# Side-chain changes in a minibinder against a Vibrio outer membrane protein

The target is an outer membrane protein beta-barrel domain-containing protein from Vibrio.

Target sequence: MKYIVQLILLMGLSFSAVANQQIGVGVGFHFGEKEIDQQWEDDMRLHGSIMYNQPGKLYTKAASDFKNYHTASAGFSIPVQPFEHGNASIGIGAGVLDYKYSDDSWVVSLMFASNLVYHNLGQGATIDFNSDMIALNYFISFIQ

Starting binder sequence: QYPYPYDDNLTEEEKLKGLAEQKKFQRAIYSIMLSIMISKAKELIEKKEDEDDDDDDDEEELEKKMKKIVKKVVNKFTLIFYLFQQ

Here is the predicted structure of the unmutated complex.
Amino acid sequence: MKYIVQLILLMGLSFSAVANQQIGVGVGFHFGEKEIDQQWEDDMRLHGSIMYNQPGKLYTKAASDFKNYHTASAGFSIPVQPFEHGNASIGIGAGVLDYKYSDDSWVVSLMFASNLVYHNLGQGATIDFNSDMIALNYFISFIQ
Amino acid sequence: QYPYPYDDNLTEEEKLKGLAEQKKFQRAIYSIMLSIMISKAKELIEKKEDEDDDDDDDEEELEKKMKKIVKKVVNKFTLIFYLFQQ
């Protein structure tokens, strides 16, 4: 755990050198066809995630439950203006998947994020899916 | 690049308006995401039933199964959404 904290601090220091980027952490859940008809016996199916978003360029995301679900994705991040005094991003991309209950090793990824111009914190979400699974993630982001 | 740079010289009325508009945007997005999650869950249930037994014509049992699973998806989505809306 100490080395993970040190890594996060180092990433934060590097983050401050690049303008207009966001780093986020989040939680989500996932499910796949092979388990969809179970009664969800142990059914947390939760995972944690980290996310980078540079509006106008790229977003990336990694997520894992440290058991059966691991993924990393990247895509195009498009800045939009859906309201005054705030910024938003929408994204579309793809990723790799290692998930016990999916036969495919890829996902399509959609991303949304928004923040207020007077805050340095924002919120967002992603949906990743393929033919036999779907995953949702919510995140809080720090905006530089 | 962001269209609006950081700016904290807004009046309190402007800040409250911005917050209300952001919440409206987020609720619209979350409604779309919930619809996608429900549609995918239904698709996966139907796909699983077709793979297991394509001669099963008990549509009432399938609909009960779908309602149960959809309710669980909605409950998890709502919990996570609530945690991030505070």

Nothing here was measured in a laboratory: the structures and the effect of every change are computed predictions.

## The two helices and the terminal loops

When Phe25Ala, Met33Arg and Gln85Met are applied, predicted contact with the target weakens sharply. The variant cannot be placed reliably, so any explanation is inferred from the starting structure. In the binder's first helix, alanine gives up a ring resting on target Pro82 and Phe83, while arginine would push a charge among the nonpolar target residues Ala125, Ile127 and Leu136. The starting sequence remains the working design.

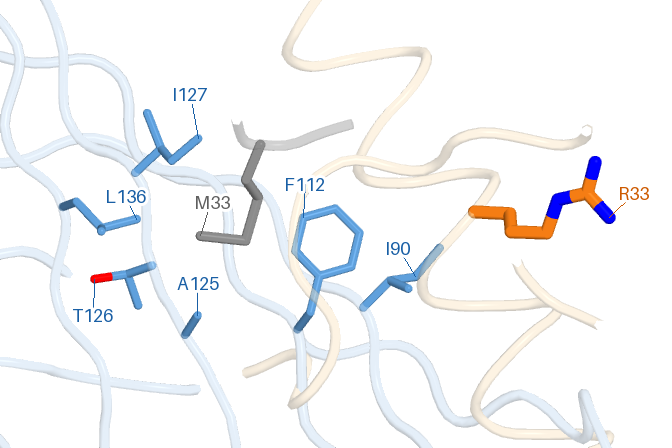
Met33Arg overlaid on the earlier pose near target Ala125, Ile127 and Leu136, with the old side chain gray, the new one orange and target residues blue. Only one of the repeated predictions is pictured each time, with dashes for its possible hydrogen bonds; some don't hold up in repeat predictions, and the text doesn't count them.

The combination of Pro3Tyr, Gly18Ala and Gln85Asn is likely beneficial for binding. In the binder's N-terminal loop, proline lies against target Gln81, whereas tyrosine reaches target Asn20, Pro55 and Asn87 and hydrogen-bonds to target Gln22 and Asn115. Alanine may steady the first helix, and position 85 only grazes the target either way. The contributions cannot be separated, and all three changes enter the working design.

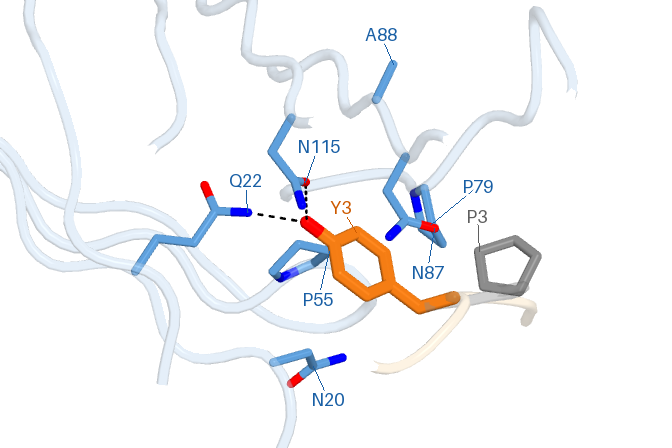
Pro3Tyr with target Asn20, Gln22, Pro55, Asn87 and Asn115.

For the Ile69Leu, Lys72Glu and Phe84Val variant, predicted affinity declines. On the binder's second helix, Leu69 shifts toward target Phe31, and Glu72 trades packing on target Trp40 for a salt bridge to target Arg45. Valine loses the ring's contact with target Gly26, Val27, Phe139 and Ile140, which may outweigh the new ion pair.

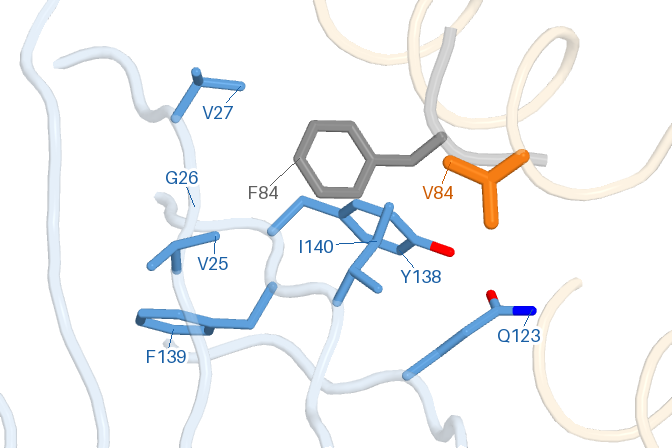
Phe84Val with target Val27, Tyr138 and Ile140.

With Gln22Phe, Ile29Val and Phe77Met, predicted binding stays about where it is. Binder Phe22 loses a hydrogen bond to target Ser114 but packs against it and still covers target Phe83 and Leu116. Val29 keeps target Phe112, and Met77 keeps target Phe29 and Leu136. Preserved packing may explain the tolerance, but none of these changes is adopted here.

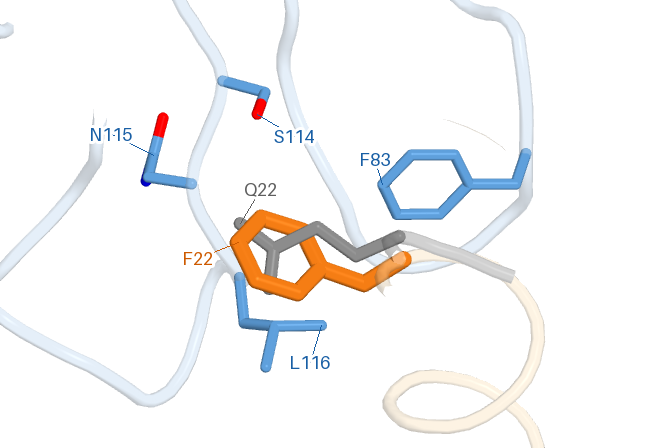
Gln22Phe with target Phe83, Ser114 and Leu116.

## Around target residues 114 to 120

With Ala18Ser, Leu19Met and Glu21Lys, the binder's modelled hold loosens greatly. Along the first helix, Ser18 has fewer glancing contacts than alanine, Met19 leaves target Leu116, and Lys21 still lies on target Phe83. The binder's loop also loses packing, including Tyr6 on target Tyr118, though these shifts hardly explain so large a drop.

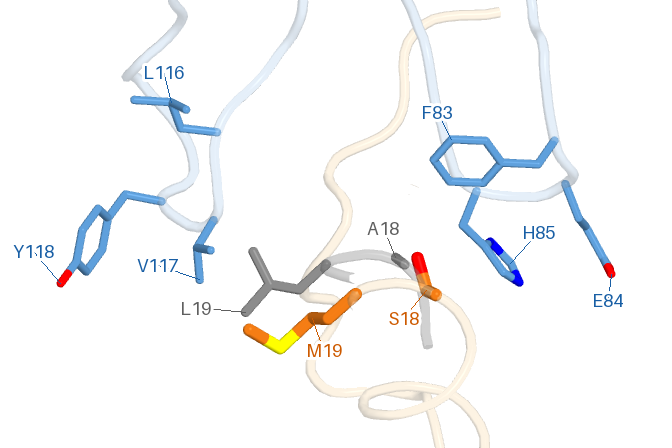
Ala18Ser and Leu19Met with target Phe83, His85 and Leu116.

When Asp8Asn, Lys15Arg and Phe81His are applied, contact with the target should weaken. Binder positions 8 and 15 meet target Tyr118 much as before. On the second helix, the smaller, more polar histidine largely withdraws from target Tyr138, so lost aromatic packing is a plausible cause.

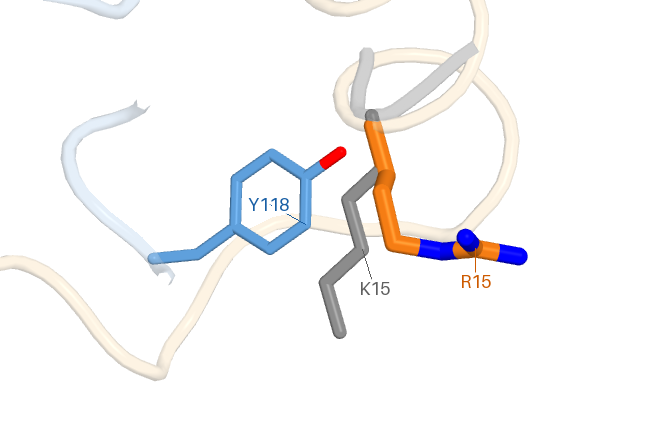
Lys15Arg with target Tyr118.

Relative to the working design, Tyr2Trp with Tyr6Arg and Lys47Met is likely neutral. Binder position 2 remains peripheral, and Arg6 keeps target Tyr118 while hydrogen-bonding to target Asn120. Met47 forfeits a salt bridge to target Glu33, which suggests that this pair is dispensable. The working design stands.

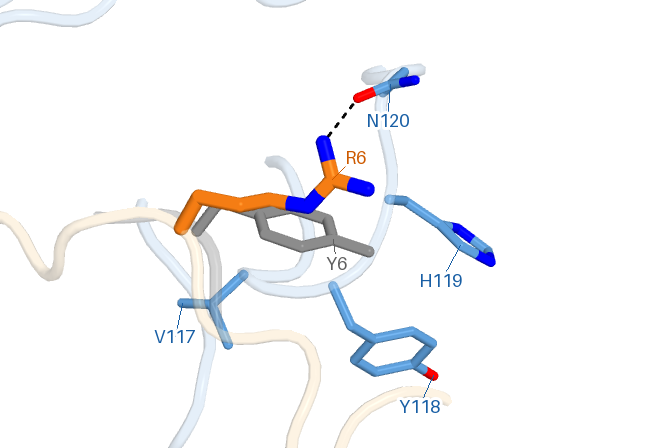
Tyr6Arg with target Tyr118, His119 and Asn120.

## Along the target's strands and adjoining loops

For the Gln22Val, Glu49Met and Ile80Leu variant, computed affinity falls. Binder Leu80 exchanges target Gly28 for Val27, and Met49 removes a negative charge near target Asp37 without forming a lasting contact. Val22 loses the hydrogen bond to target Ser114 and, unlike phenylalanine, does not replace it with packing. Its β-branching also suits a helix poorly.

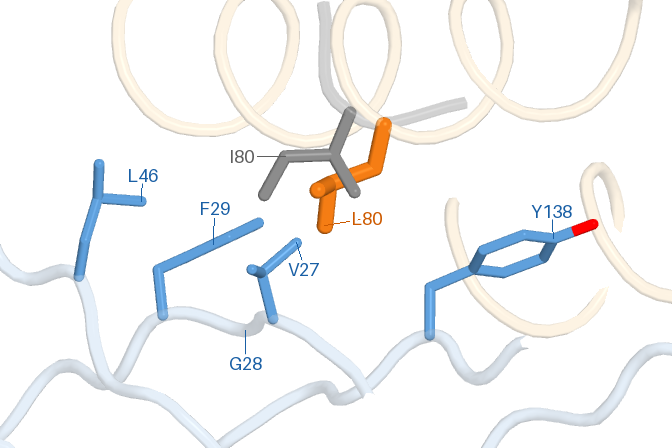
Ile80Leu with target Val27, Gly28, Phe29 and Tyr138.

Predicted binding goes down with Leu19Ile, Ala41Met and Leu44His. Binder Ile19 slips from target Leu116, while Met41 stays on target Phe31. His44 hydrogen-bonds to target Glu33 but abandons target Phe31, Gly32 and Asp132, and binder Met37 loses target Phe29 and Leu136. The polar gain seems a poor return for the hydrophobic packing.

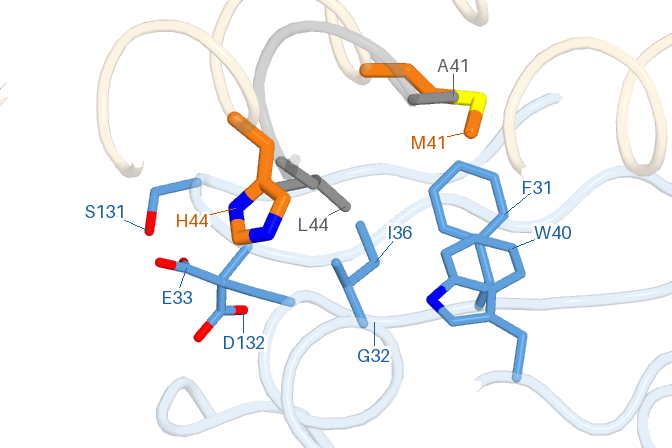
Leu44His and Ala41Met with target Phe31, Glu33 and Ile36.

With Tyr3Phe, Tyr6Lys and Phe84Val, the predicted hold loosens. Lacking a hydroxyl, binder Phe3 loses the hydrogen bonds to target Gln22 and Asn115. Lys6 bonds to target Asn120 but leaves target Tyr118, and Val84 again fails to reach target Val27. Each is a possible cost.

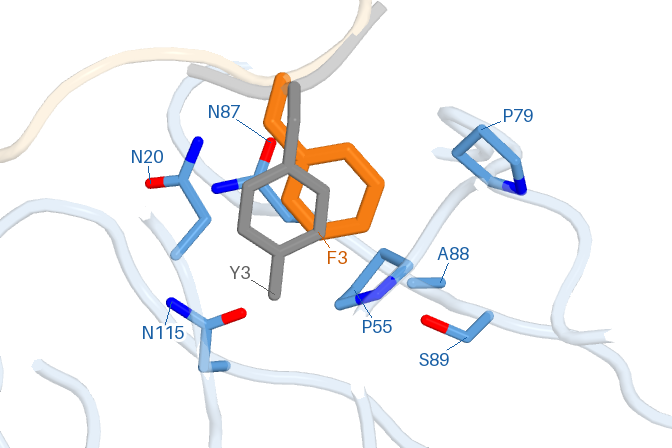
Tyr3Phe with target Pro55, Pro79, Asn87 and Asn115.

When Tyr4Phe, Glu14Ile and Phe25Tyr are applied, contact should weaken. Both of the binder's altered rings keep their partners, and Ile14 adds packing on target His85, so the local contacts do not explain the result. One possibility is that the hydroxyl of Tyr25 is poorly accommodated near target Pro82 and Phe83.

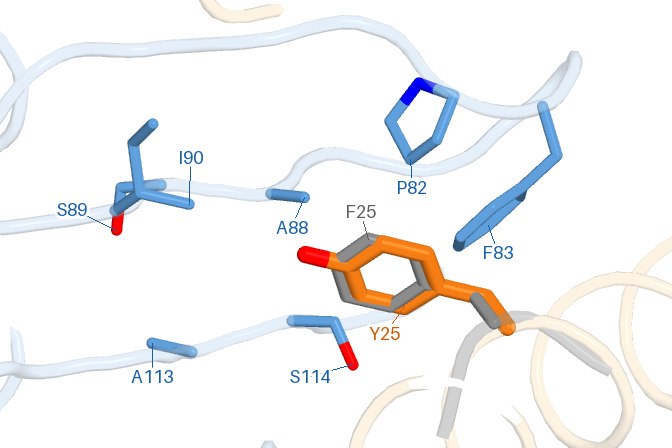
Phe25Tyr with target Pro82, Phe83, Ala88 and Ser114.

Pro5Thr with Leu19Val and Gln22Gly is likely detrimental to binding. Binder Thr5 gains a backbone hydrogen bond to target Asn87, but Tyr3 is displaced and Val19 only brushes target Leu116. Glycine removes the side chain that joined target Phe83, Ser114 and Leu116, and may also destabilize the first helix.

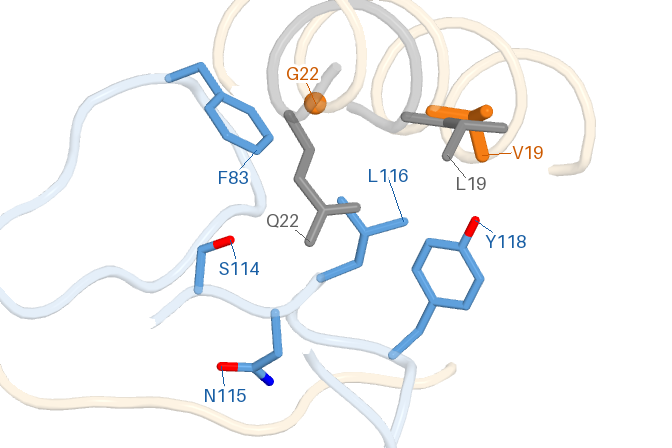
Gln22Gly and Leu19Val with target Phe83, Ser114 and Leu116.

For the Ile36Phe, Glu51Tyr, Phe81Tyr and Phe84Pro variant, predicted affinity declines. Binder Phe36 extends from target Ile127 to Phe129 and Ile134, Tyr51 removes a like charge near target Glu33, and Tyr81 stays on target Tyr138. These apparent gains may be outweighed by Pro84, which tends to break helices and makes no persistent target contact.

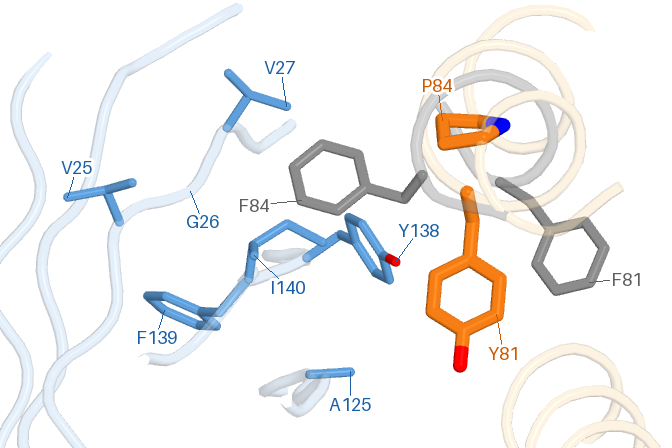
Phe84Pro and Phe81Tyr with target Val27, Tyr138 and Ile140.

Modelled binding drops steeply with Leu10Phe, Ala18Val, Lys48Tyr and Phe81Ser. No dependable complex emerges, leaving the cause uncertain. Larger side chains at binder positions 10 and 18 could crowd target His85 and Tyr118. Tyr48 removes a positive charge beside target Glu33 and Asp37, and Ser81 removes the ring that meets target Tyr138.

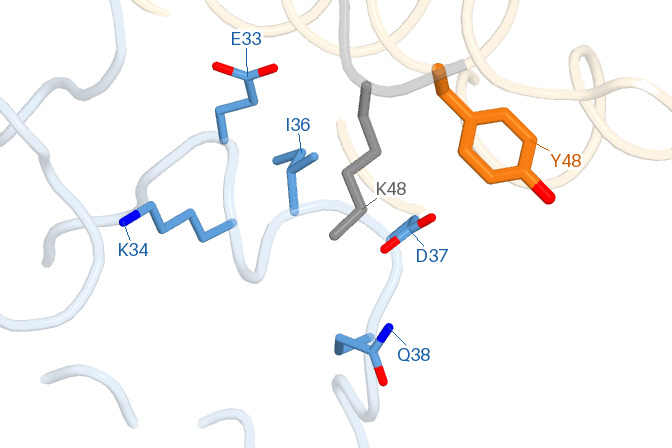
Lys48Tyr overlaid on the earlier pose near target Glu33, Ile36 and Asp37.

With Gln1Ser, Asp7Asn, Phe77Met and Ile80Leu, the predicted hold tightens. Binder Ser1 has no stable partner, and Asn7 preserves the backbone hydrogen bond to target Val117. Met77 releases target Tyr138, which binder Met33 now reaches, while Leu80 adds target Val27. This repacking may help, but Met77 and Leu80 each appeared earlier in variants that brought no gain, so neither earns sole credit. All four changes join the working design.

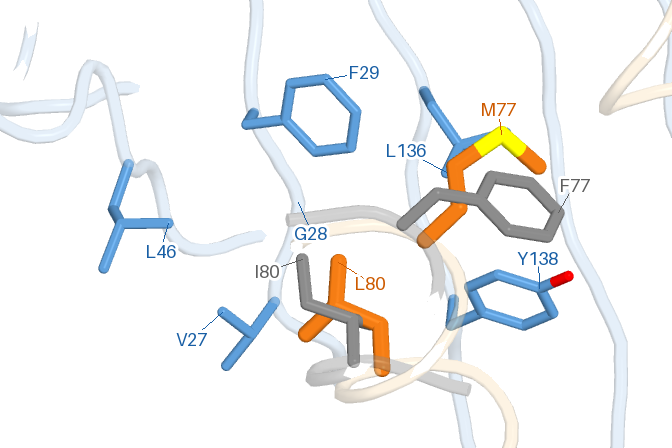
Ile80Leu and Phe77Met with target Val27, Phe29, Leu136 and Tyr138.

## Target loop 81–85 and the outer ends of the interface

When Ala18Glu, Leu19Thr, Phe25Leu and Glu51Asp are applied, contact should weaken. Binder Glu18 and Thr19 gain hydrogen bonds to target Tyr118 and His119 respectively, but Glu18 sits near the like charge of target Glu84, as Asp51 still does near target Glu33. Leu25 leaves target Pro82 and Phe83 for Phe112. Repulsion and lost ring packing could both contribute.

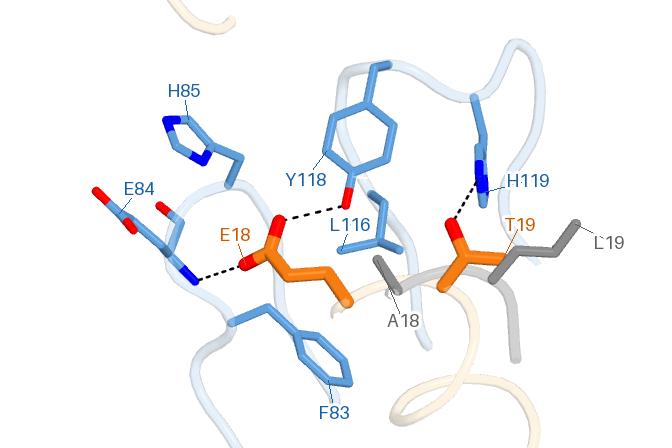
Ala18Glu and Leu19Thr with target Glu84, Tyr118 and His119.

The set Tyr6Met, Glu21Tyr, Phe25Tyr and Phe84Tyr is likely detrimental to binding. Binder Met6 leaves target Tyr118, while Tyr21 stays on target Phe83. Tyr25 loses target Pro82, and Tyr84 exchanges packing on target Gly26 and Val27 for a hydrogen bond to the latter's backbone. Hydroxyls may suit these largely nonpolar sites poorly.

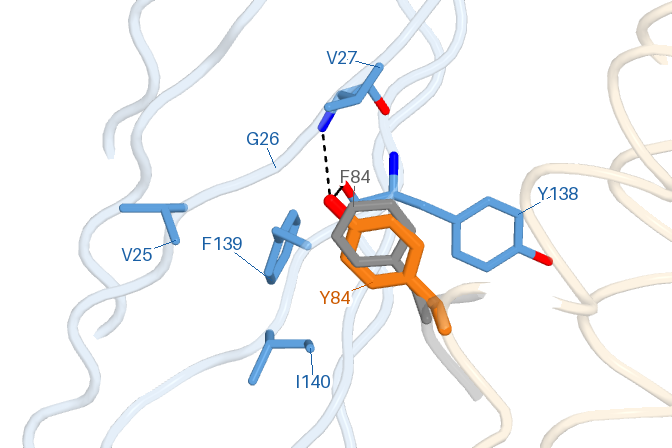
Phe84Tyr with target Val27, Tyr138, Phe139 and Ile140.

For the Tyr4Lys, Leu19Glu and Ile29Val variant, predicted affinity holds roughly steady. Binder Lys4 hydrogen-bonds to target Gln81 and the backbone of target Phe83, Glu84 and Gly86, whose carbonyls would suit its amine. Glu19 swaps packing on target Leu116 for a hydrogen bond to target Tyr118, so leucine appears inessential here. Val29 again keeps target Phe112. The working design is retained.

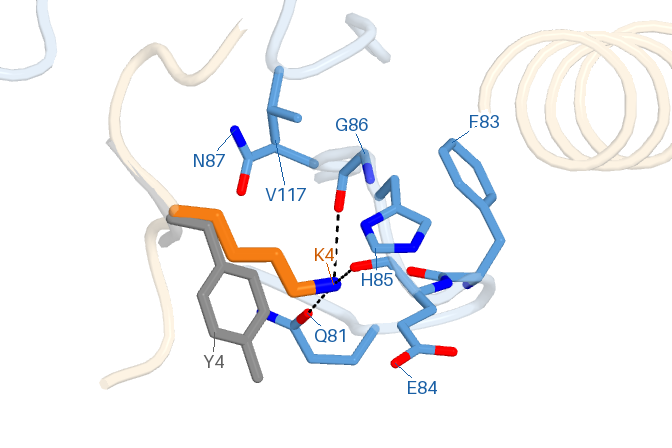
Tyr4Lys with target Gln81, Phe83, Glu84 and Gly86.

Predicted binding falls sharply with Leu44Ala, Lys48Leu and Met77Trp. Binder Ala44 keeps only target Glu33, and Leu48 loses both its charge and its packing on target Glu33 and Ile36, probably loosening this end of the first helix. Trp77 retains target Phe29 and Leu136, though its bulk may disturb binder Met33, which loses target Tyr138.

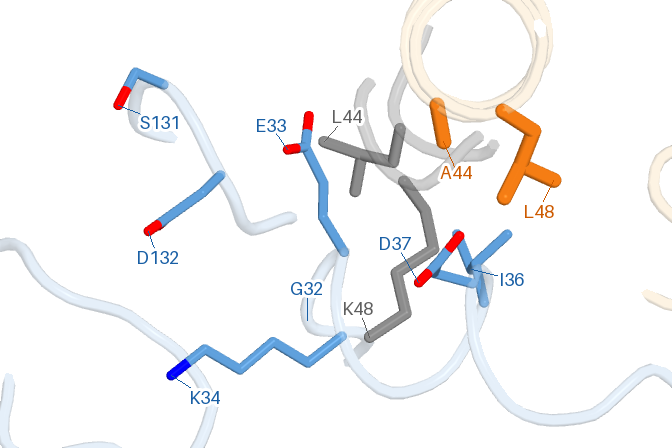
Leu44Ala and Lys48Leu with target Glu33, Ile36 and Asp37.

## What the target asks of a binder

The best design carries Gln1Ser, Pro3Tyr, Asp7Asn, Gly18Ala, Phe77Met, Ile80Leu and Gln85Asn. It is predicted to bind far better than the start, with a confidently modelled interface.

Final binder sequence: SYYYPYNDNLTEEEKLKALAEQKKFQRAIYSIMLSIMISKAKELIEKKEDEDDDDDDDEEELEKKMKKIVKKVVNKMTLLFYLFNQ

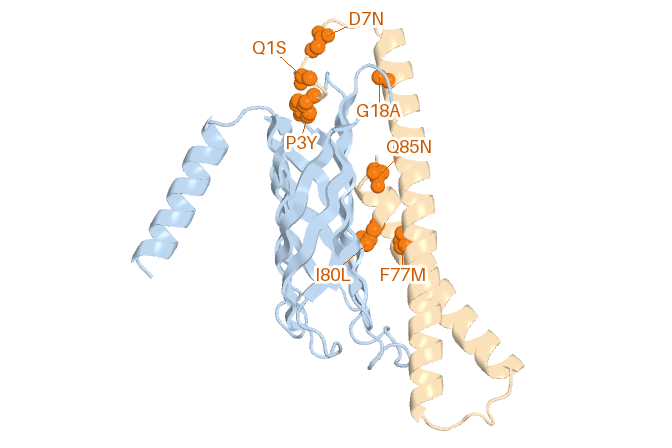
The final complex, with the target pale blue, the binder pale orange and side chains that differ from the start shown as orange spheres.

Because changes came in groups, preferences at single positions remain inferences. The predictions favor a continuous hydrophobic face across the target's strands, built from binder Met33, Met37, Met77, Leu80 and Phe81. They favor phenylalanine at binder position 25, against target Pro82 and Phe83, and at position 84, against target Val27, Tyr138 and Ile140, along with leucine at position 44 beside target Phe31. Every variant replacing Phe25, Leu44, Phe81 or Phe84 fares worse.

Toward the binder's N-terminus, the predictions favor tyrosine at position 3, backbone pairing with target Val117 at position 7, a small alanine at 18, and a side chain at 22 large enough to engage target Ser114 as well as Phe83 and Leu116. Binder positions 2, 4, 19, 29 and 47 appear more tolerant.

The predictions argue against charges or hydroxyls on the hydrophobic face, glycine or proline at contacting helical positions, and the loss of binder Lys48 beside the target's acidic loop. New hydrogen bonds or salt bridges rarely seem to repay the loss of central packing.